# Side chains at the interface of a minibinder and a decarboxylase

The target was 4-carboxymuconolactone decarboxylase from Pseudomonadota: MTLSVLIARNQTTEMPFYLRLALDSGVKPAEISEMITHLAFYSGWGNATAAAVVAKRIFDERGIGIDQVPRAEVEPLPLNEVAEQQRAQAVEQSFGSVAPGVVQYTTDVLFHDLWLRPGLAPRDRSLVTVSALVASGQVAQIPYHLGRAMDNGLTKDEASEMLTQLAFYAGWPNVFSAMPVFKDVFAKRAA

The starting minibinder was: MDVLLQMFKNFLFSRMKIVRRANEEIQKELISSLEENFLRVKENVSDPSSDELLERISRIFEAGKIEPQLLFEGIDEVVREVES

Predicted starting complex, target first:
């Protein structure tokens, strides 16, 4: 969680400490690599490249080689056909006439490829994504991704704790901007 | 192969799926932008066994700035050879 905030904000100074802490806490090198790959799409290539450079230094210190890092081509996780059909239809209805190429790429590259990579569990990908959105102040994207995280098993209490922890790393204003959005998502799901 | 190069290859390969769908003018701009990230990676790879691969990728970027199809084919080939 902290690492996704640092990557999203391009804050490389503290990354070595939190990378070591993550590894010491049982986070796998493959999961760190998958988080960087994921955030290349959500926080940008430059931020992902900077994070990869720092991660290489820590991996070298720990003797972590390519046998512990995912490959580019992997056997995908099973697609949730019903949930994906609903997502794809909603995006097409909202934006298909605005930017059909963006809609196509969202389906093909993000939800049919990136999100199905096995090296980071769907719940953890959702946590990484929501953390990065909060940290960058992109509140419009939070309702869908928080909902997806909760569909993948994130509880309301866990989401609230995530916001509390993000206050230490993502800046108070970004967390306060996110709080109304989390409130709305919680309210709609409490029915 | 250097672990940094493996990580870069992973997200470069995924990114190419987006780039190949843009028109040619935009493709050339995106390829130049991706090369800037590759140069950062090249500067930070420390394993001499990766030198030949790094030079091959450099040549693929140079060709792709002129004819983007050459980048797409070259990166696909590199990924398949490395991951075989």
């Amino acid at each position: 969680m902290t690492l996704s905030v640092l990557i999203a904000r391009n804050q490389t100074t503290e990354m070595p400490f939190y990378l070591r802490l993550a590894l010491d806490s049982g986070v796998k090198p493959a999961e760190i690599s998958e988080m960087i790959t994921h955030l290349a799409f959500y926080s940008g290539w430059g931020n992902a490249t900077a994070a990869a450079v720092v991660a290489k230094r820590i991996f070298d210190e720990r003797g972590i080689g390519i046998d512990q890092v995912p490959r580019a081509e992997v056997e995908p996780l099973p697609l949730n056909e019903v949930a994906e059909q609903q997502r794809a239809q909603a995006v097409e209805q909202s934006f298909g006439s605005v930017a059909p190429g963006v809609v196509q790429y969202t389906t093909d590259v993000l939800f049919h490829d990136l999100w199905l990579r096995p090296g980071l569990a769907p719940r953890d990908r959702s946590l990484v994504t929501v953390s990065a959105l909060v940290a960058s102040g992109q509140v419009a994207q939070i309702p869908y991704h928080l909902g997806r995280a909760m569909d993948n098993g994130l509880t309301k209490d866990e989401a609230s704790e995530m916001l509390t922890q993000l206050a230490f790393y993502a800046g108070w204003p970004n967390v306060f901007s996110a709080m109304p959005v989390f409130k709305d998502v919680f309210a709609k799901r409490a029915a | 192969m250097d672990v940094l190069l493996q990580m870069f290859k992973n997200f470069l390969f995924s990114r190419m799926k987006i780039v190949r769908r843009a028109n040619e003018e935009i493709q050339k701009e995106l390829i130049s932008s991706l090369e800037e990230n590759f140069l950062r990676v090249k500067e930070n790879v420390s394993d001499p066994s990766s030198d030949e691969l790094l030079e091959r990728i450099s040549r693929i970027f140079e060709a792709g700035k002129i004819e983007p199809q050459l980048l797409f084919e070259g990166i696909d080939e590199v990924v398949r050879e490395v991951e075989s």

All structures and binding effects here were computed, and none was tested by experiment.

## Helix 4 and the target's R71–E73 loop

We begin near the binder's C terminus with E83D, which was predicted to impair binding. E83 had rested against target R71 and A72 and formed hydrogen bonds along the R71–E73 loop. With aspartate, the binder could not be placed reliably. The charge was unchanged, so the shorter reach was the likely problem.

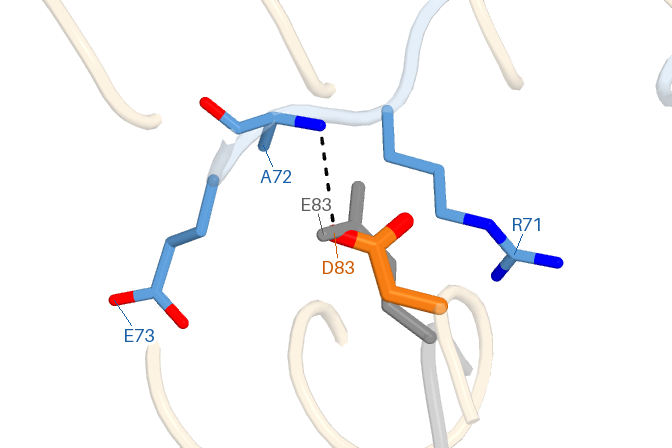
E83D beside target R71, A72 and E73, with the old side chain gray, the new one orange and target residues blue. Throughout, dashed lines are the polar contacts of just the one model drawn; the text counts only contacts that most of the models share.

One turn back on helix 4, V79I left computed binding about the same. Valine had only grazed target A72 and E73, and isoleucine grazed A72, so the extra carbon apparently had little surface to cover. The starting design remained the current lead.

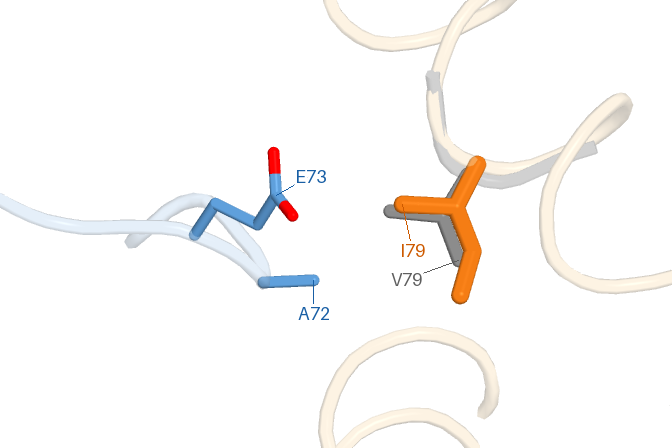
V79I with target A72 and E73.

## Helix 1 and its surroundings

On helix 1, I18M made no appreciable difference to predicted binding. Isoleucine had lain against target F41, Y105 and V109, and methionine kept F41 and V109. This patch seemed to accept a flexible hydrophobic side chain as readily as a branched one.

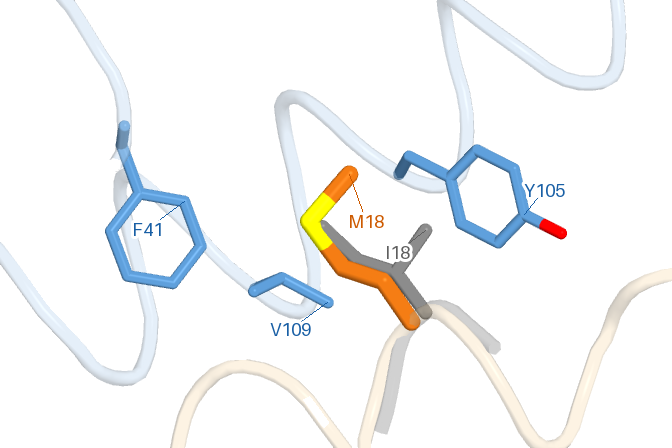
I18M with target F41, Y105 and V109.

The next variant combined L4P, F11W, I18Q and R21N, all on helix 1, and computed binding went down sharply. Binder L4 had touched target A52, V53 and K56, and F11 had nestled among target I36, T37, A40, W45 and A48. Binder I18 had covered the F41 patch, while R21 paired with target D108. No trustworthy model of the new complex emerged. Proline could have disturbed the helix, or tryptophan crowded its site, but no replacement could be blamed individually.

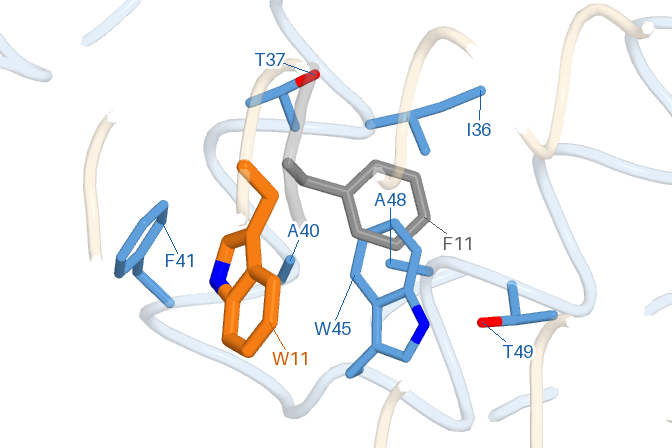
F11W among target I36, T37, A40, F41, W45, A48 and T49.

With L12A, the binder was predicted to hold about as well as before. Both leucine and alanine merely brushed target W45, suggesting that bulk here contributed little.

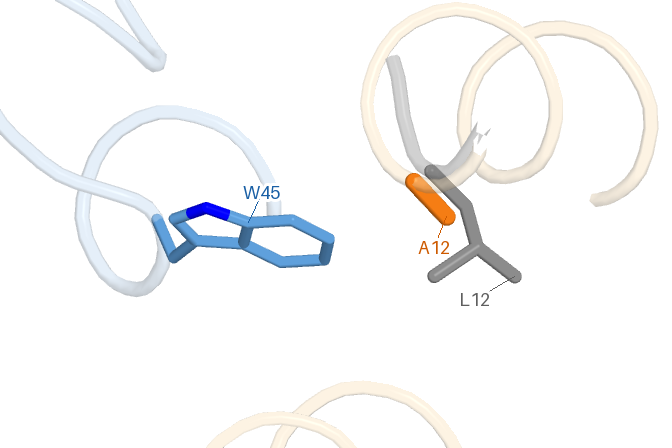
L12A beside target W45.

Over on helix 2, N44E was expected neither to help nor to hurt. Glutamate leaned on target V53 just as asparagine had, and its charge found no partner on the target.

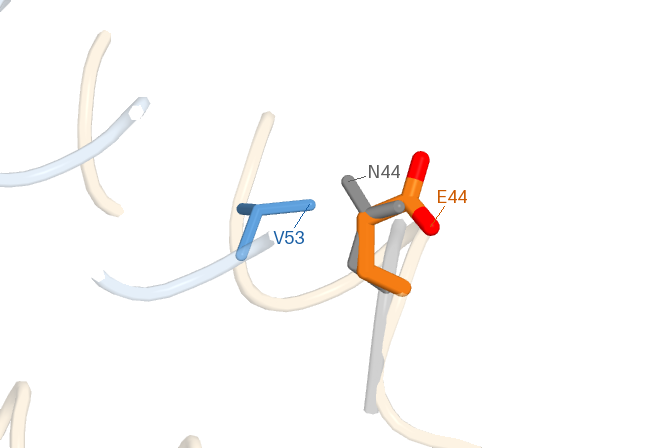
N44E beside target V53.

In the loop before helix 1, D2Y was predicted to impair binding severely. Aspartate had formed a salt bridge with target K56, which a neutral tyrosine could not reproduce. That loss was a plausible cause, although the variant's position on the target was too uncertain to show it. The starting design was still the current lead.

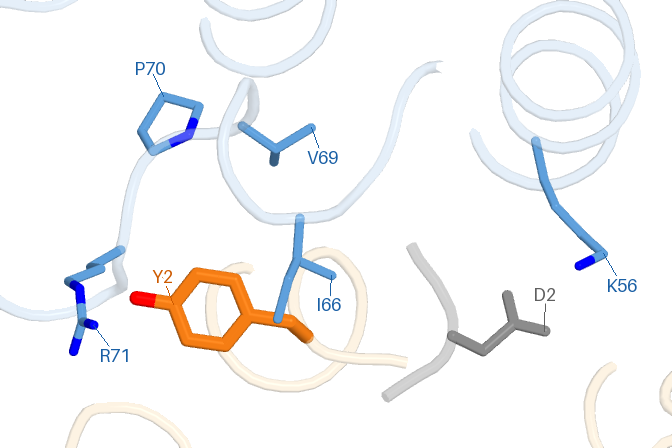
D2Y laid onto the earlier design's pose, with target K56, I66, V69, P70 and R71.

## The middle of helix 1

Then came R15M, and computed binding went up. Arginine had touched only target W45, whereas methionine also reached A40 and F41, and binder F11 gained contact with target T49. An uncharged, pliable side chain probably suited this largely aromatic surface better. The variant became the current lead.

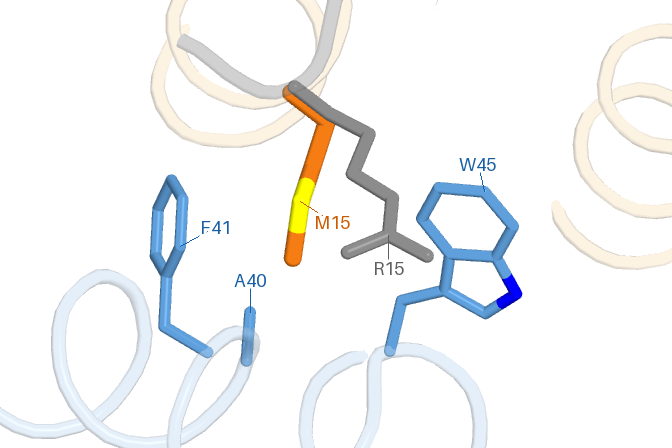
R15M with target A40, F41 and W45.

At the same position, the M15I variant was predicted to bind more weakly. Isoleucine held on to target F41 and W45 but lost A40. Contacts elsewhere shifted both ways: binder F11 let go of target T37, for example, while binder R80 gained a salt bridge with target E73. The branched side chain may have fitted less well among these particular neighbors, and methionine stayed.

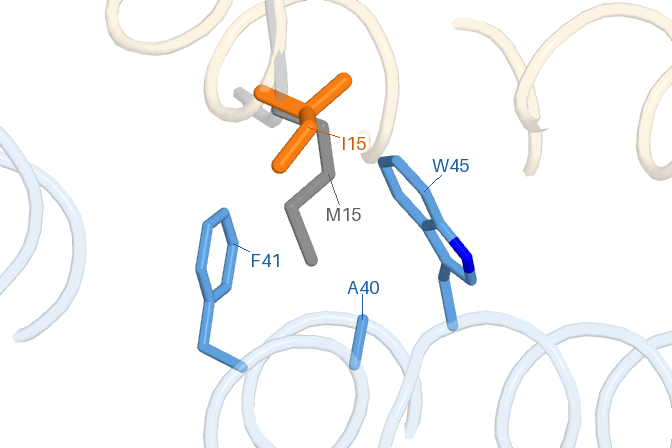
M15I with target A40, F41 and W45.

The replacement K9L was expected to help. Lysine and leucine alike only skimmed target A72, so the local contacts did not explain the gain. Elsewhere, binder V3, M7 and N10 picked up packing against target I66, K56 and A72, respectively, and binder E83 no longer sat close to the like-charged target E73, though some favorable contacts disappeared too. L9 joined M15 in the current lead.

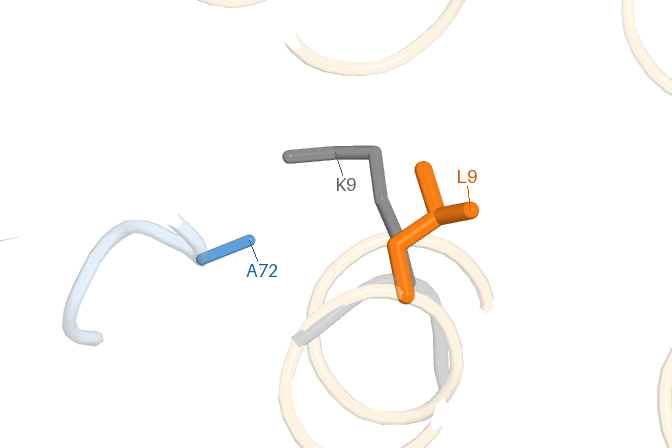
K9L beside target A72.

Taken together, F11I, S14N, M15I and S46T were predicted to improve binding. The smaller I11 touched target I36 and A48, giving up phenylalanine's contacts with T37, A40, W45 and T49. N14 stayed against target F41 and added a hydrogen bond to the backbone of A72. In the loop after helix 2, T46 kept serine's hydrogen bond to target K56 and also packed against it.

Notice that I15 now reached target A40 as well as F41 and W45, which it had not done as a lone replacement. Perhaps the smaller neighbor at position 11 made room, but no variant separated these effects. All four replacements passed into the current lead.

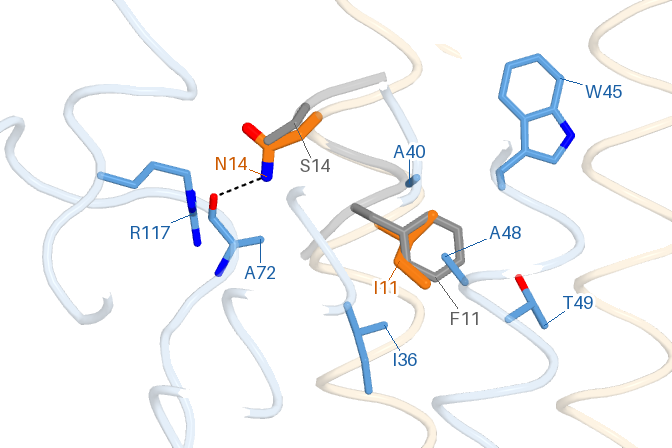
F11I and S14N with target I36, A40, W45, A48, T49, A72 and R117.

## The far end of helix 1

With K17I, computed binding went down. Lysine had lain along target V109 and D113, forming a salt bridge with the latter, and isoleucine retained only V109. Hydrophobic contact alone apparently could not stand in for the charge pair, so K17 stayed.

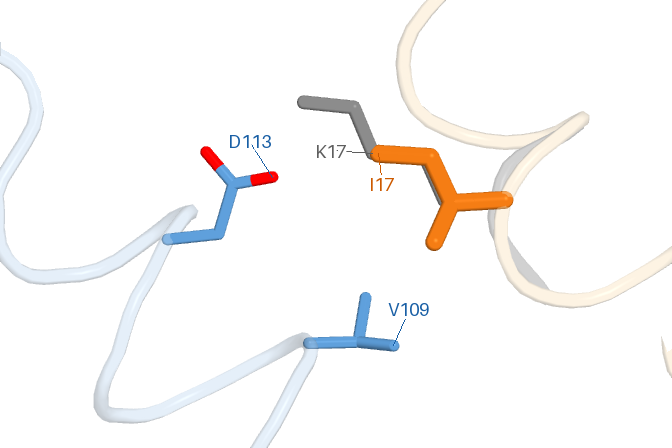
K17I with target V109 and D113.

A turn farther along, R21I left predicted binding essentially unchanged. Isoleucine preserved the contact with target Y105 but lost the salt bridge to D108, while binder I11 gained contact with target A40. This charge pair seemed more dispensable than the one at position 17. The current lead kept R21.

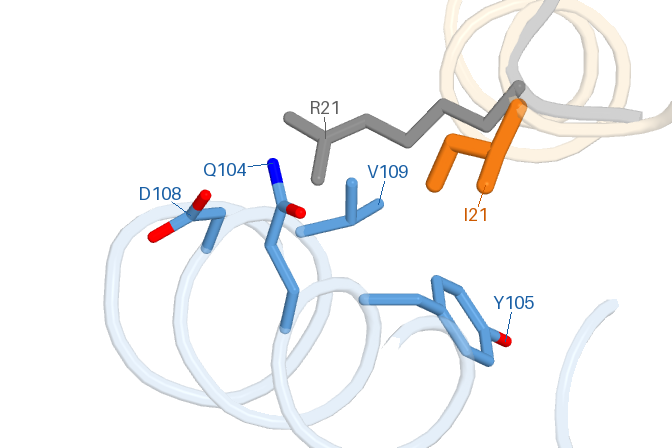
R21I with target Q104, Y105, D108 and V109.

## The C terminus and the wider interface

A variant carrying D2E, R21M, N44L and E83L was predicted to bind far more weakly. E2 still paired with target K56 but came close to the negatively charged D60, and binder V3 and Q6 lost their hold on target I66. M21 kept target Y105 without the bridge to D108, and L44 stayed on target V53. L83 still touched target R71 but lacked the salt bridge and loop hydrogen bonds that glutamate made in the current lead. Since positions 21 and 44 had tolerated other replacements, positions 2 and 83 were the likelier causes.

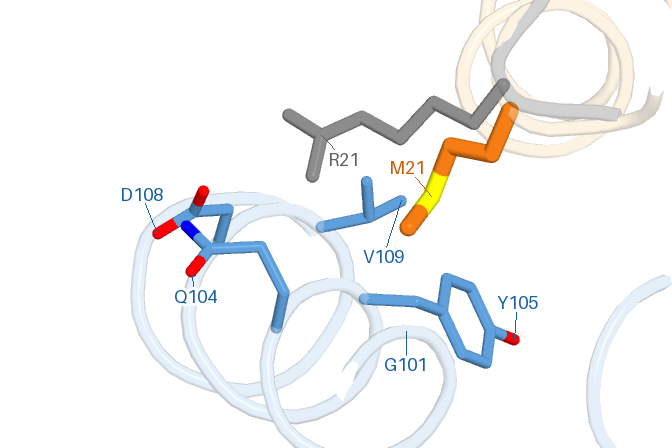
R21M with target G101, Q104, Y105, D108 and V109.

The combination of I15K, R21K, L34P and E83L was expected to hurt greatly. The complex could not be modeled with confidence, so we had only the old contacts to reason from. K15 put a charge where isoleucine had covered target A40, F41 and W45. P34 risked bending helix 2 where leucine had met target W45, and L83 removed the carboxylate beside the target's R71 loop. K21 at least retained the charge that had paired with target D108. Their separate costs remained unknown.

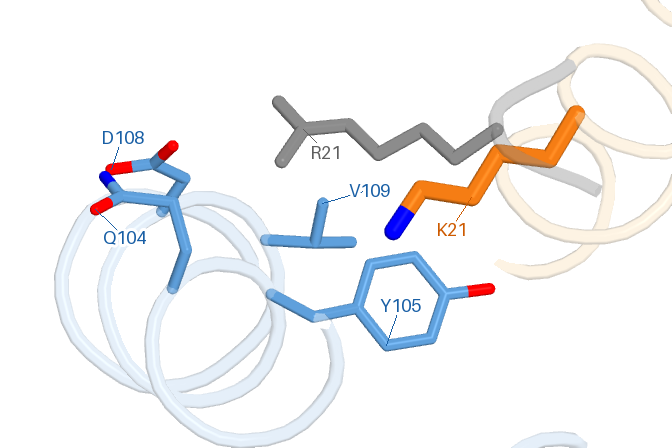
R21K laid onto the earlier design's pose, with target Q104, Y105, D108 and V109.

For L4A, I18W, R80K and E83N together, computed binding went down. A4 kept target K56 but no longer reached A52 or V53, and W18 traded target F41 for Y105 while staying on V109. R80 had only brushed target E73, and K80 made no lasting contact. N83 still touched target R71 and bonded to the backbone of E73, but lost the salt bridge and the hydrogen bonds to R71 and A72. Thinner packing and a looser grip on the loop may both have contributed, and the current lead stood.

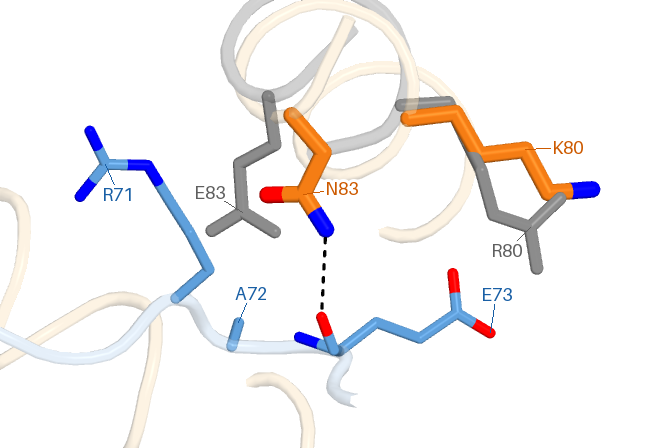
E83N and R80K with target R71, A72 and E73.

## The whole interface

The best design overall carried K9L, F11I, S14N, R15I and S46T, and was predicted to bind far more tightly than the start.

Its sequence was: MDVLLQMFLNILFNIMKIVRRANEEIQKELISSLEENFLRVKENVTDPSSDELLERISRIFEAGKIEPQLLFEGIDEVVREVES

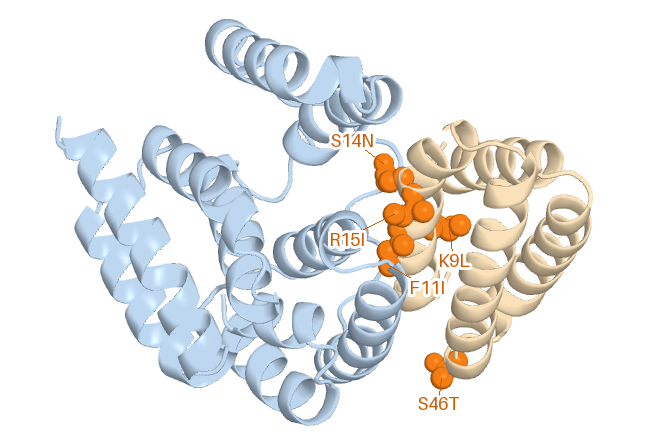
The final complex, with the target pale blue, the binder pale orange and side chains that differ from the start as orange spheres.

So what did this target want? The predictions favored a hydrophobic face on binder helix 1, made of V3, L4, M7, I11, I15 and I18. Against target A40, F41 and W45, position 15 did better with methionine than arginine, while isoleucine was favored only in the company of L9, I11, N14 and T46. Leucine was also preferred to lysine at position 9, despite little direct contact.

Around that face, the predictions favored well-placed charges on the binder: aspartate at position 2 for target K56, lysine at 17 for target D113, and glutamate at 83 for the target's R71–E73 loop. Binder positions 12, 18, 21, 44 and 79 each tolerated the single replacement tried. The changes to avoid were shortening E83 and removing the charge at position 2 or 17. Prolines in the contacting helices and lysine at position 15 also looked unfavorable, although they were modeled only in combinations.